Side-chain swaps in a minibinder for a winged helix-turn-helix protein

The target was a winged helix-turn-helix domain-containing protein from Halobacteria.

Target sequence: MCTGAHRSPTADQPPSIDGSPPSVKLVYKTLEYEGPLTQKQLVEQTNLARPTVSNALSELERDGLVSERFYVQDARQRLYVLETDG

Starting binder sequence: MSAYERHRAKIRSALELAEEVRRRSKSPARRRQASISIDVARDMLRETAKGLYVAELAAIAQPMLDQLRRYEREED

A model of the two together, with the target as the first chain:
Amino acid sequence: MCTGAHRSPTADQPPSIDGSPPSVKLVYKTLEYEGPLTQKQLVEQTNLARPTVSNALSELERDGLVSERFYVQDARQRLYVLETDG
Amino acid sequence: MSAYERHRAKIRSALELAEEVRRRSKSPARRRQASISIDVARDMLRETAKGLYVAELAAIAQPMLDQLRRYEREED
Repeated sequence: MCTGAHRSPTADQPPSIDGSPPSVKLVYKTLEYEGPLTQKQLVEQTNLARPTVSNALSELERDGLVSERFYVQDARQRLYVLETDG
Repeated sequence: MSAYERHRAKIRSALELAEEVRRRSKSPARRRQASISIDVARDMLRETAKGLYVAELAAIAQPMLDQLRRYEREED
């Protein structure tokens, strides 16, 4: 049975990235504004170096704020998506 | 001028330019990117005043400024 009791997290409040490095904040906010993106698209959108984006994504995934899915158009790429509800 | 001061100067320039881009651009996508840059630049100036993240500041400051200069020249 699905739990009928859940508390909507304050998804529109600042996430727990307020103390994070600037690169992590930039990647997170880019996903927030643009929606799901591949790493290549994040590099293009942020103008950051690829290793910088990769490290930021790893940190966000570790914190549970971002997840990956396969990219339908090229399964070798991952699509990174913000977690909106825990 | 120290590397620290150079990096902060670049971030201040990026902040000013992002505010200009957000105010003048007719492109919603560029206004969104400028809003992101404003938020991040303000955080970086706050944190580098505390001496935090100086090395990462160096890695981000010039790319952010370059992107915003590109947007400004297009004036969309």

All structures and binding changes described here were computed, not measured.

Round 1 tried E56K+R70L in the binder's third helix. E56 lay against target P21 and hydrogen-bonded to target S23, including its backbone, while R70 grazed target N47. Predicted binding was sharply reduced, and the variant could not be placed reliably on the target. Reversing the charge at 56 may have spoiled the fit beside S23, though neither swap was tested alone.

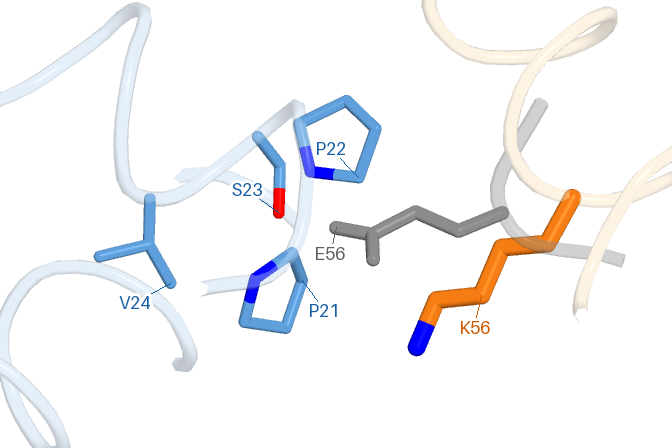
E56K is overlaid on the earlier pose near target P21, P22, S23 and V24, with the old side chain gray, the new one orange and target residues blue. Each close-up shows one of several predicted models, with close polar atoms joined by dashes; the text follows the consensus of the predictions, so the two can differ.

Round 2 made P63K+R70Y. P63 rested on target N47 and hydrogen-bonded to it through the backbone, whereas R70 only brushed it. The pair was predicted to impair binding. No dependable binding geometry emerged, perhaps because the surface around N47 suited compact proline better than long, flexible lysine, although the tyrosine could also have been responsible.

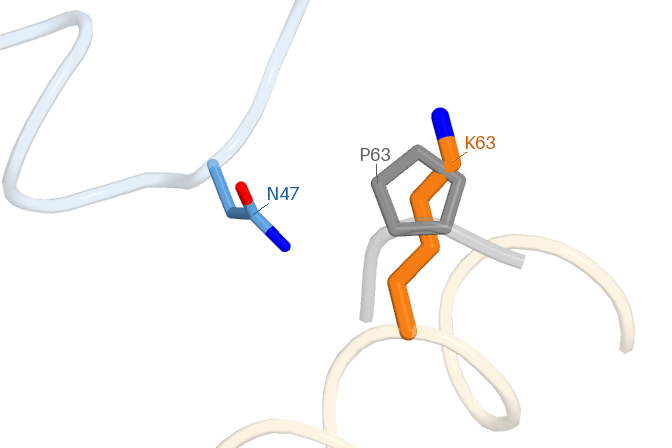
P63K is shown beside target N47.

Round 3 tested D39E in the second helix, where D39 leaned on target K29 and formed a salt bridge with it. The variant was expected to be a much weaker binder, and its placement was uncertain. Glutamate keeps the charge and adds just a methylene, so the contacts did not explain so large a loss.

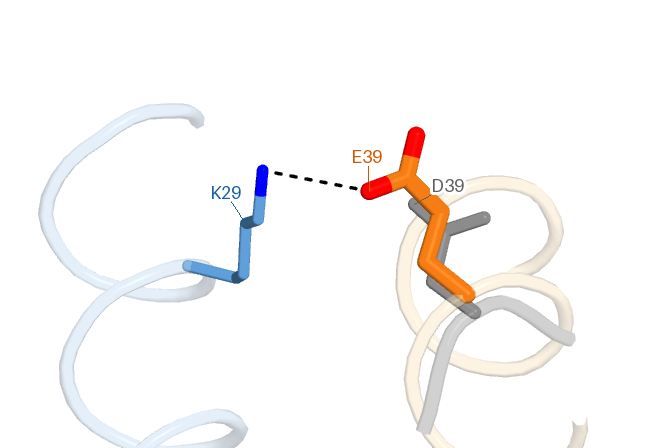
D39E is shown beside target K29.

Round 4 combined E56D+M64V. E56 met target P21 and S23, while M64 had no lasting contact. Predicted binding was reduced, with no trustworthy model of the complex. The shorter aspartate may have fallen short of S23, but its effect could not be separated from the valine's.

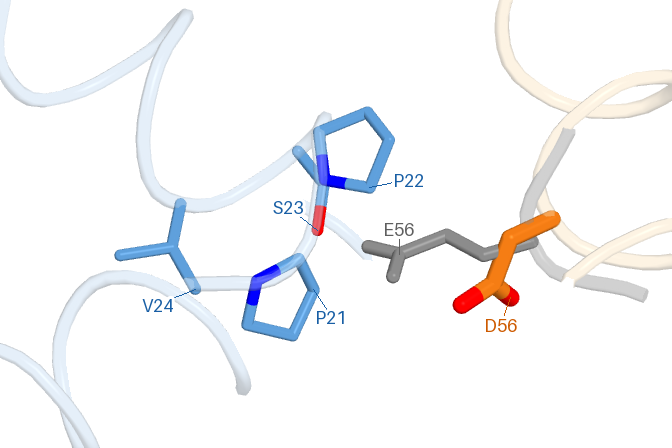
E56D is overlaid on the earlier pose near target P21, P22, S23 and V24.

Round 5 applied I36V+I60V, still to the starting sequence. I36 sat against target K29 and Y33, and I60 against target P22, S23 and L48. This was predicted to boost binding greatly, and the variant became the working design. V36 added target T30, V60 let go of L48, and binder Q33 gained a hydrogen bond to target Q45, although binder E56 lost its bond to the S23 backbone. The helices may have settled into a better fit, but neither valine could be credited alone.

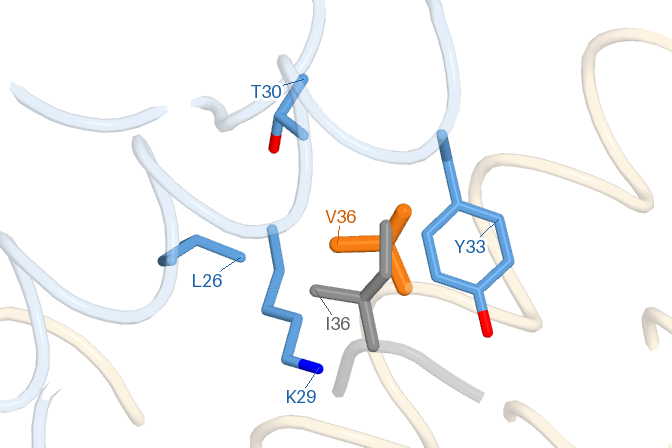
I36V is shown among target L26, K29, T30 and Y33.

Round 6 tried V36E+E56D. V36 nestled against target K29, T30 and Y33, and E56 now touched target P21 and P22. Predicted binding was greatly reduced, and no reliable arrangement was found. Partly burying a charge at 36 was a plausible cost, since a carboxylate gives up water reluctantly, and E56D may have added to it.

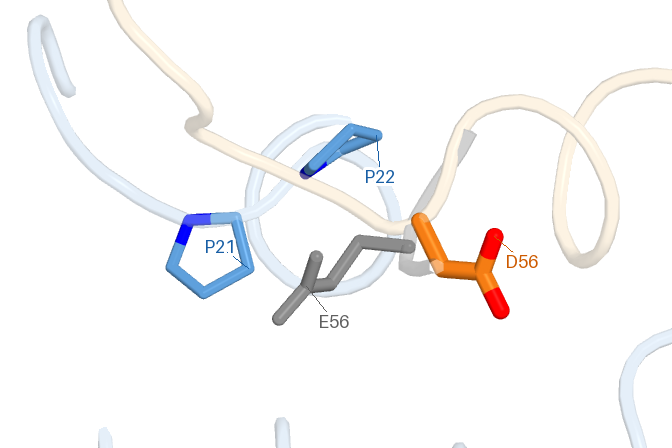
E56D is overlaid on the earlier pose near target P21 and P22.

Round 7 made R32K, replacing an arginine that lay against target E34 and formed a salt bridge with it. The swap was predicted to diminish binding. The lysine rested on target Y33 instead, so losing all contact with E34 was the likely cost. Keeping a charge did not guarantee keeping its partner.

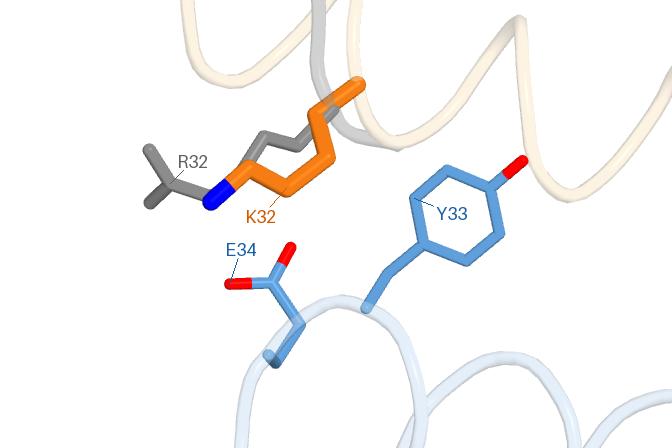
R32K is shown with target Y33 and E34.

Round 8 tested L57S in the third helix, where the leucine only skimmed target P22. Predicted binding was greatly improved, and S57 joined the working design. The serine made equally faint contact with P22, leaving the gain unexplained by the contacts.

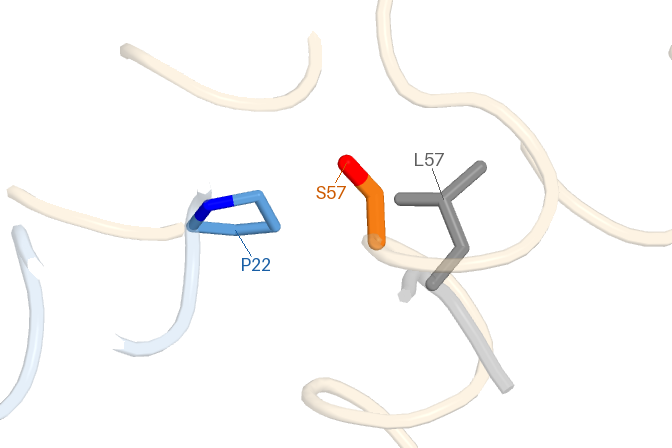
L57S is shown near target P22.

Round 9 combined V36I+D39F+Q67H. V36 touched target K29, T30 and Y33, and D39 had a salt bridge to K29 and a hydrogen bond to Y33. Q67 lay on target N47 and hydrogen-bonded to the backbone of target E44 and Q45. Predicted binding was essentially unchanged, so the swaps were not kept. I36 lost T30, while F39 and H67 stayed against K29 and N47 without the polar bonds. Packing by the rings may have offset those losses.

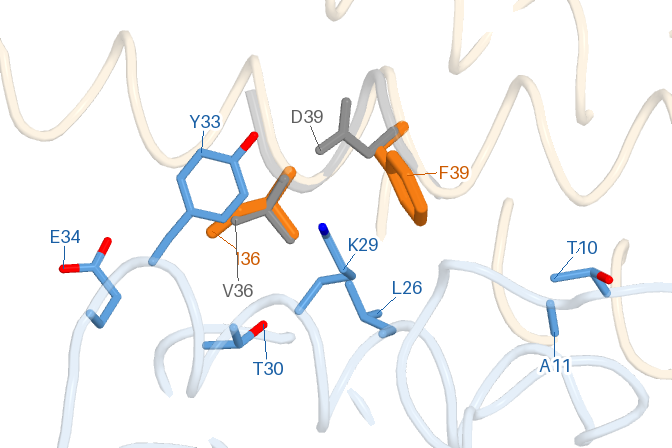
V36I and D39F are shown with target residues including L26, K29, T30 and Y33.

Round 10 tried V36M, again at the valine facing target K29, T30 and Y33. A weaker binder was expected. Methionine kept those neighbours and reached target L26, but binder M64 lost its own contact with L26. The longer side chain may have crowded the site.

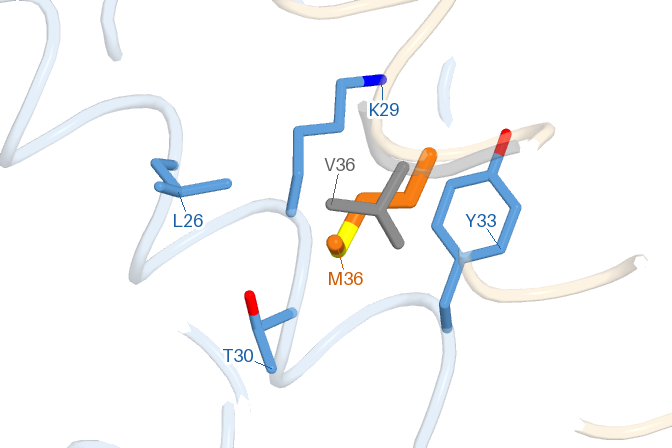
V36M is shown among target L26, K29, T30 and Y33.

Round 11 made Y53L in a binder loop. The tyrosine lay along target G19, S20, P21 and P22 and hydrogen-bonded to the G19 backbone. The swap was predicted to impair binding. Leucine held no persistent contact, probably because it lacks both the flat ring that fits against prolines and the hydroxyl that can bond to a backbone.

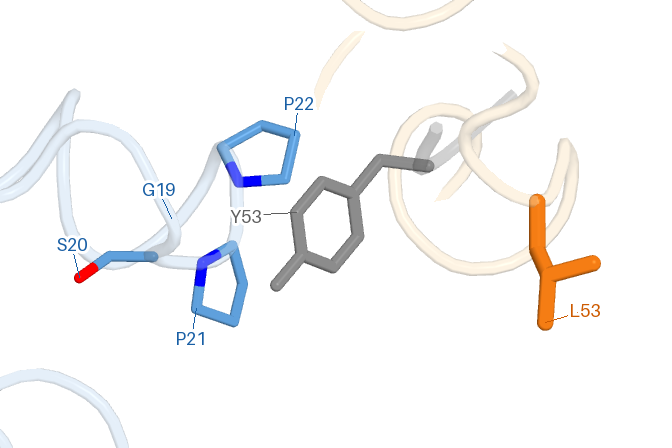
Y53L is shown beside target G19, S20, P21 and P22.

Round 12 tested S37Y+D39E+Y71W. Neither S37 nor Y71 consistently met the target, while D39 bonded to target K29 and Y33. Predicted binding was improved, and all three swaps entered the working design. Y37 reached target L26 and hydrogen-bonded to the backbone of target Q45 and T46. E39 kept the aspartate's bonds and also pressed against Y33, and W71 stayed off the interface. Y37 was a plausible contributor, though it was not isolated. D39E had been very costly in round 3, so its effect seemed to depend on the surrounding sequence.

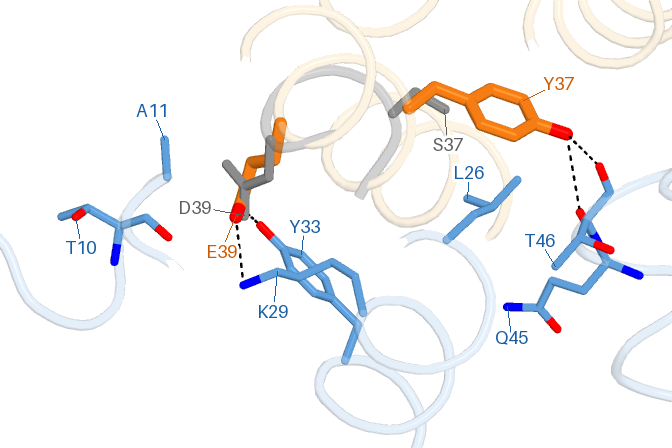
D39E and S37Y are shown with target residues including L26, K29, Y33, Q45 and T46.

Round 13 tried E39W, replacing the glutamate bonded to target K29 and Y33. Predicted binding stayed about level, and E39 remained. Tryptophan lay against target K25 and K29, and its broad ring may have recovered along the lysines' hydrocarbon stems what was lost in polar bonds.

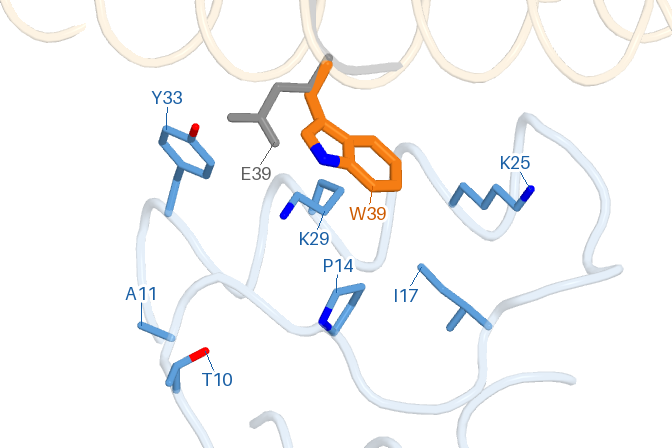
E39W is shown with target residues including K25, K29 and Y33.

Round 14 paired S35Y+E39Q. S35 touched target Y33, and E39 engaged both Y33 and target K29. With predicted binding about the same, neither swap was kept. Y35 stayed on Y33 and Q39 scarcely reached K29, while binder R32 and Y37 gained packing against target Y33 and T46, respectively. That may have balanced the missing salt bridge.

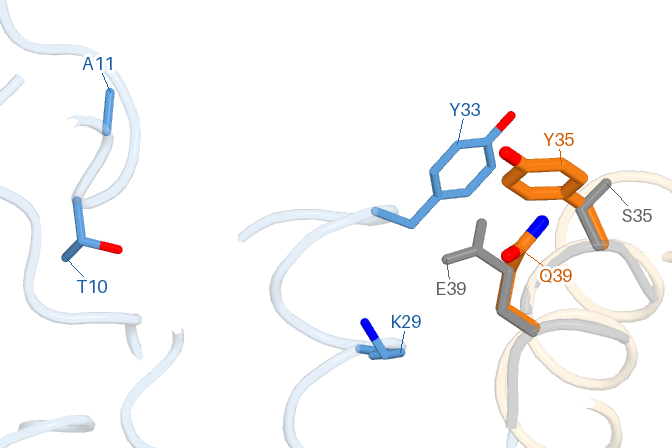
E39Q and S35Y are shown with target T10, A11, K29 and Y33.

Round 15 made R32M+S35D. R32 formed a salt bridge with target E34, and S35 rested on target Y33. The variant was expected to bind about equally well, and the working design stood. M32 lay against both Y33 and E34, and D35 kept Y33. Unlike the earlier lysine, methionine stayed in touch with E34, suggesting that packing could stand in for the charge pair.

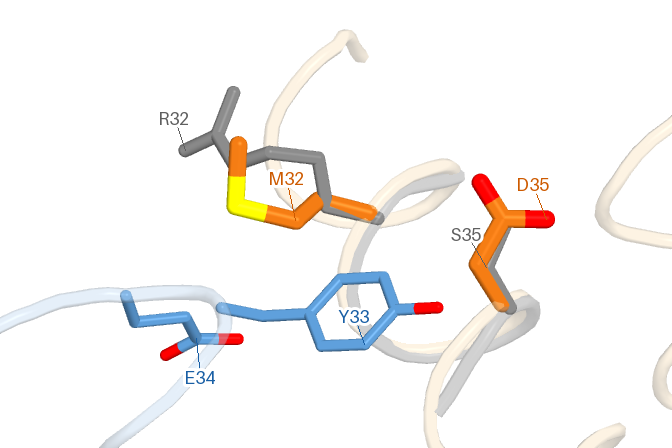
R32M and S35D are shown with target Y33 and E34.

Round 16 tested V60H, where the valine now met target P22, S23 and L48. Predicted binding was effectively unchanged, and valine was retained. Histidine touched the same residues, though binder M64 lost target L26. The site apparently had room for a larger, more polar group.

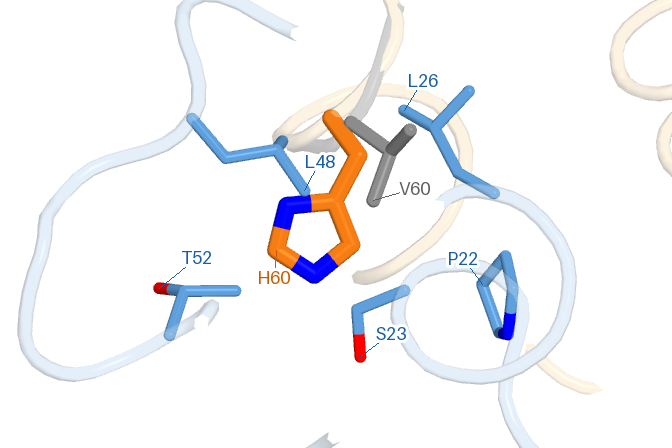
V60H is shown among target P22, S23, L26, L48 and T52.

Round 17 combined E39D+E47H+Q67R. E39 engaged target K29 and Y33, E47 formed a salt bridge with target K25, and Q67 met target N47 and the backbone of target Q45. The combination was predicted to diminish binding severely and was dropped. D39 kept its polar bonds but lost its packing, and H47 traded the salt bridge for a hydrogen bond to the backbone of target D18. R67 kept the glutamine's contacts and added a bond to the backbone of target E44. A looser grip on K25 and K29 was a possible cause, though no single swap could be blamed.

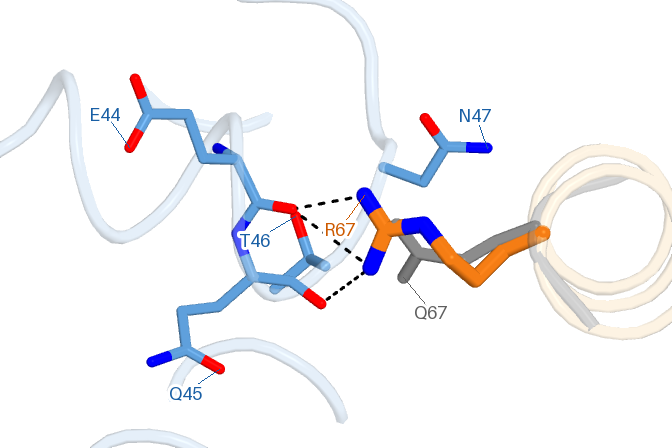
Q67R is shown beside target E44, Q45, T46 and N47.

Round 18 tried D76Q at the binder's C terminus, which had no regular contact with the target. Predicted binding was about unchanged, and D76 stayed. Glutamine found no partner either, probably because the position lay too far from the interface.

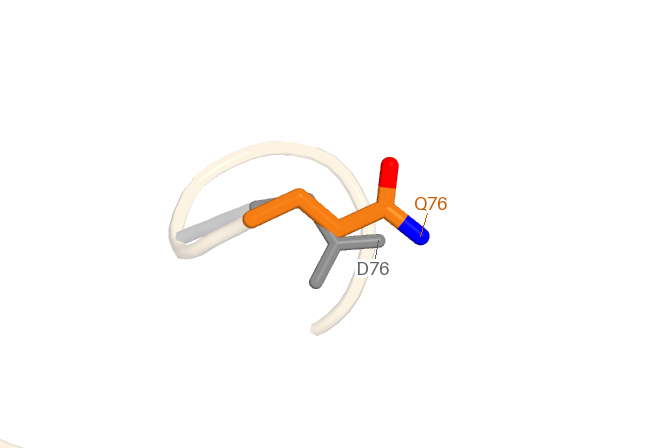
D76Q is shown with no target residue near enough to draw.

The best design overall was the working design from round 12, carrying I36V+S37Y+D39E+L57S+I60V+Y71W. Its interface was modelled with confidence, and it was expected to be a much stronger binder than the start.

Final binder sequence: MSAYERHRAKIRSALELAEEVRRRSKSPARRRQASVYIEVARDMLRETAKGLYVAESAAVAQPMLDQLRRWEREED

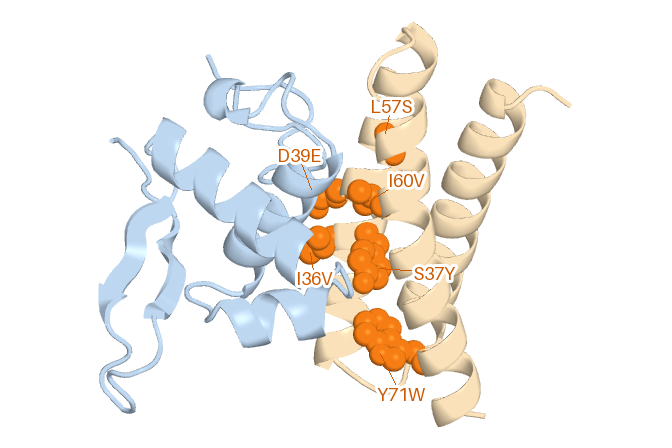
The final complex is shown with the target pale blue, the binder pale orange and side chains that differ from the start as orange spheres.

On the binder's second helix, the predictions favored a compact hydrophobic residue at 36 against target K29, T30 and Y33. They also favored a combination with tyrosine at 37, reaching target L26 and the backbone of Q45 and T46. Binder V40 and M44 covered target L26 and P22, and complementary charges lay around this patch: binder R32 with target E34, binder E39 with target K29, and binder D43 and E47 with target K25. Position 39 accepted aromatic residues too, but the preferred length of an acid there appeared to depend on context.

Beyond that helix, the predictions favored tyrosine at 53 along target G19 to P22 and, for unclear reasons, serine over leucine at 57. Valine and histidine served about equally at 60. Binder E56 against target P22, and binder P63 and Q67 against target N47, rounded out the interface.

The single swaps to avoid were lysine at 32, methionine at 36 and leucine at 53. The predictions also disfavored glutamate at 36, replacements of E56, P63 or R70, and E39D+E47H+Q67R, although that evidence came only from combined swaps.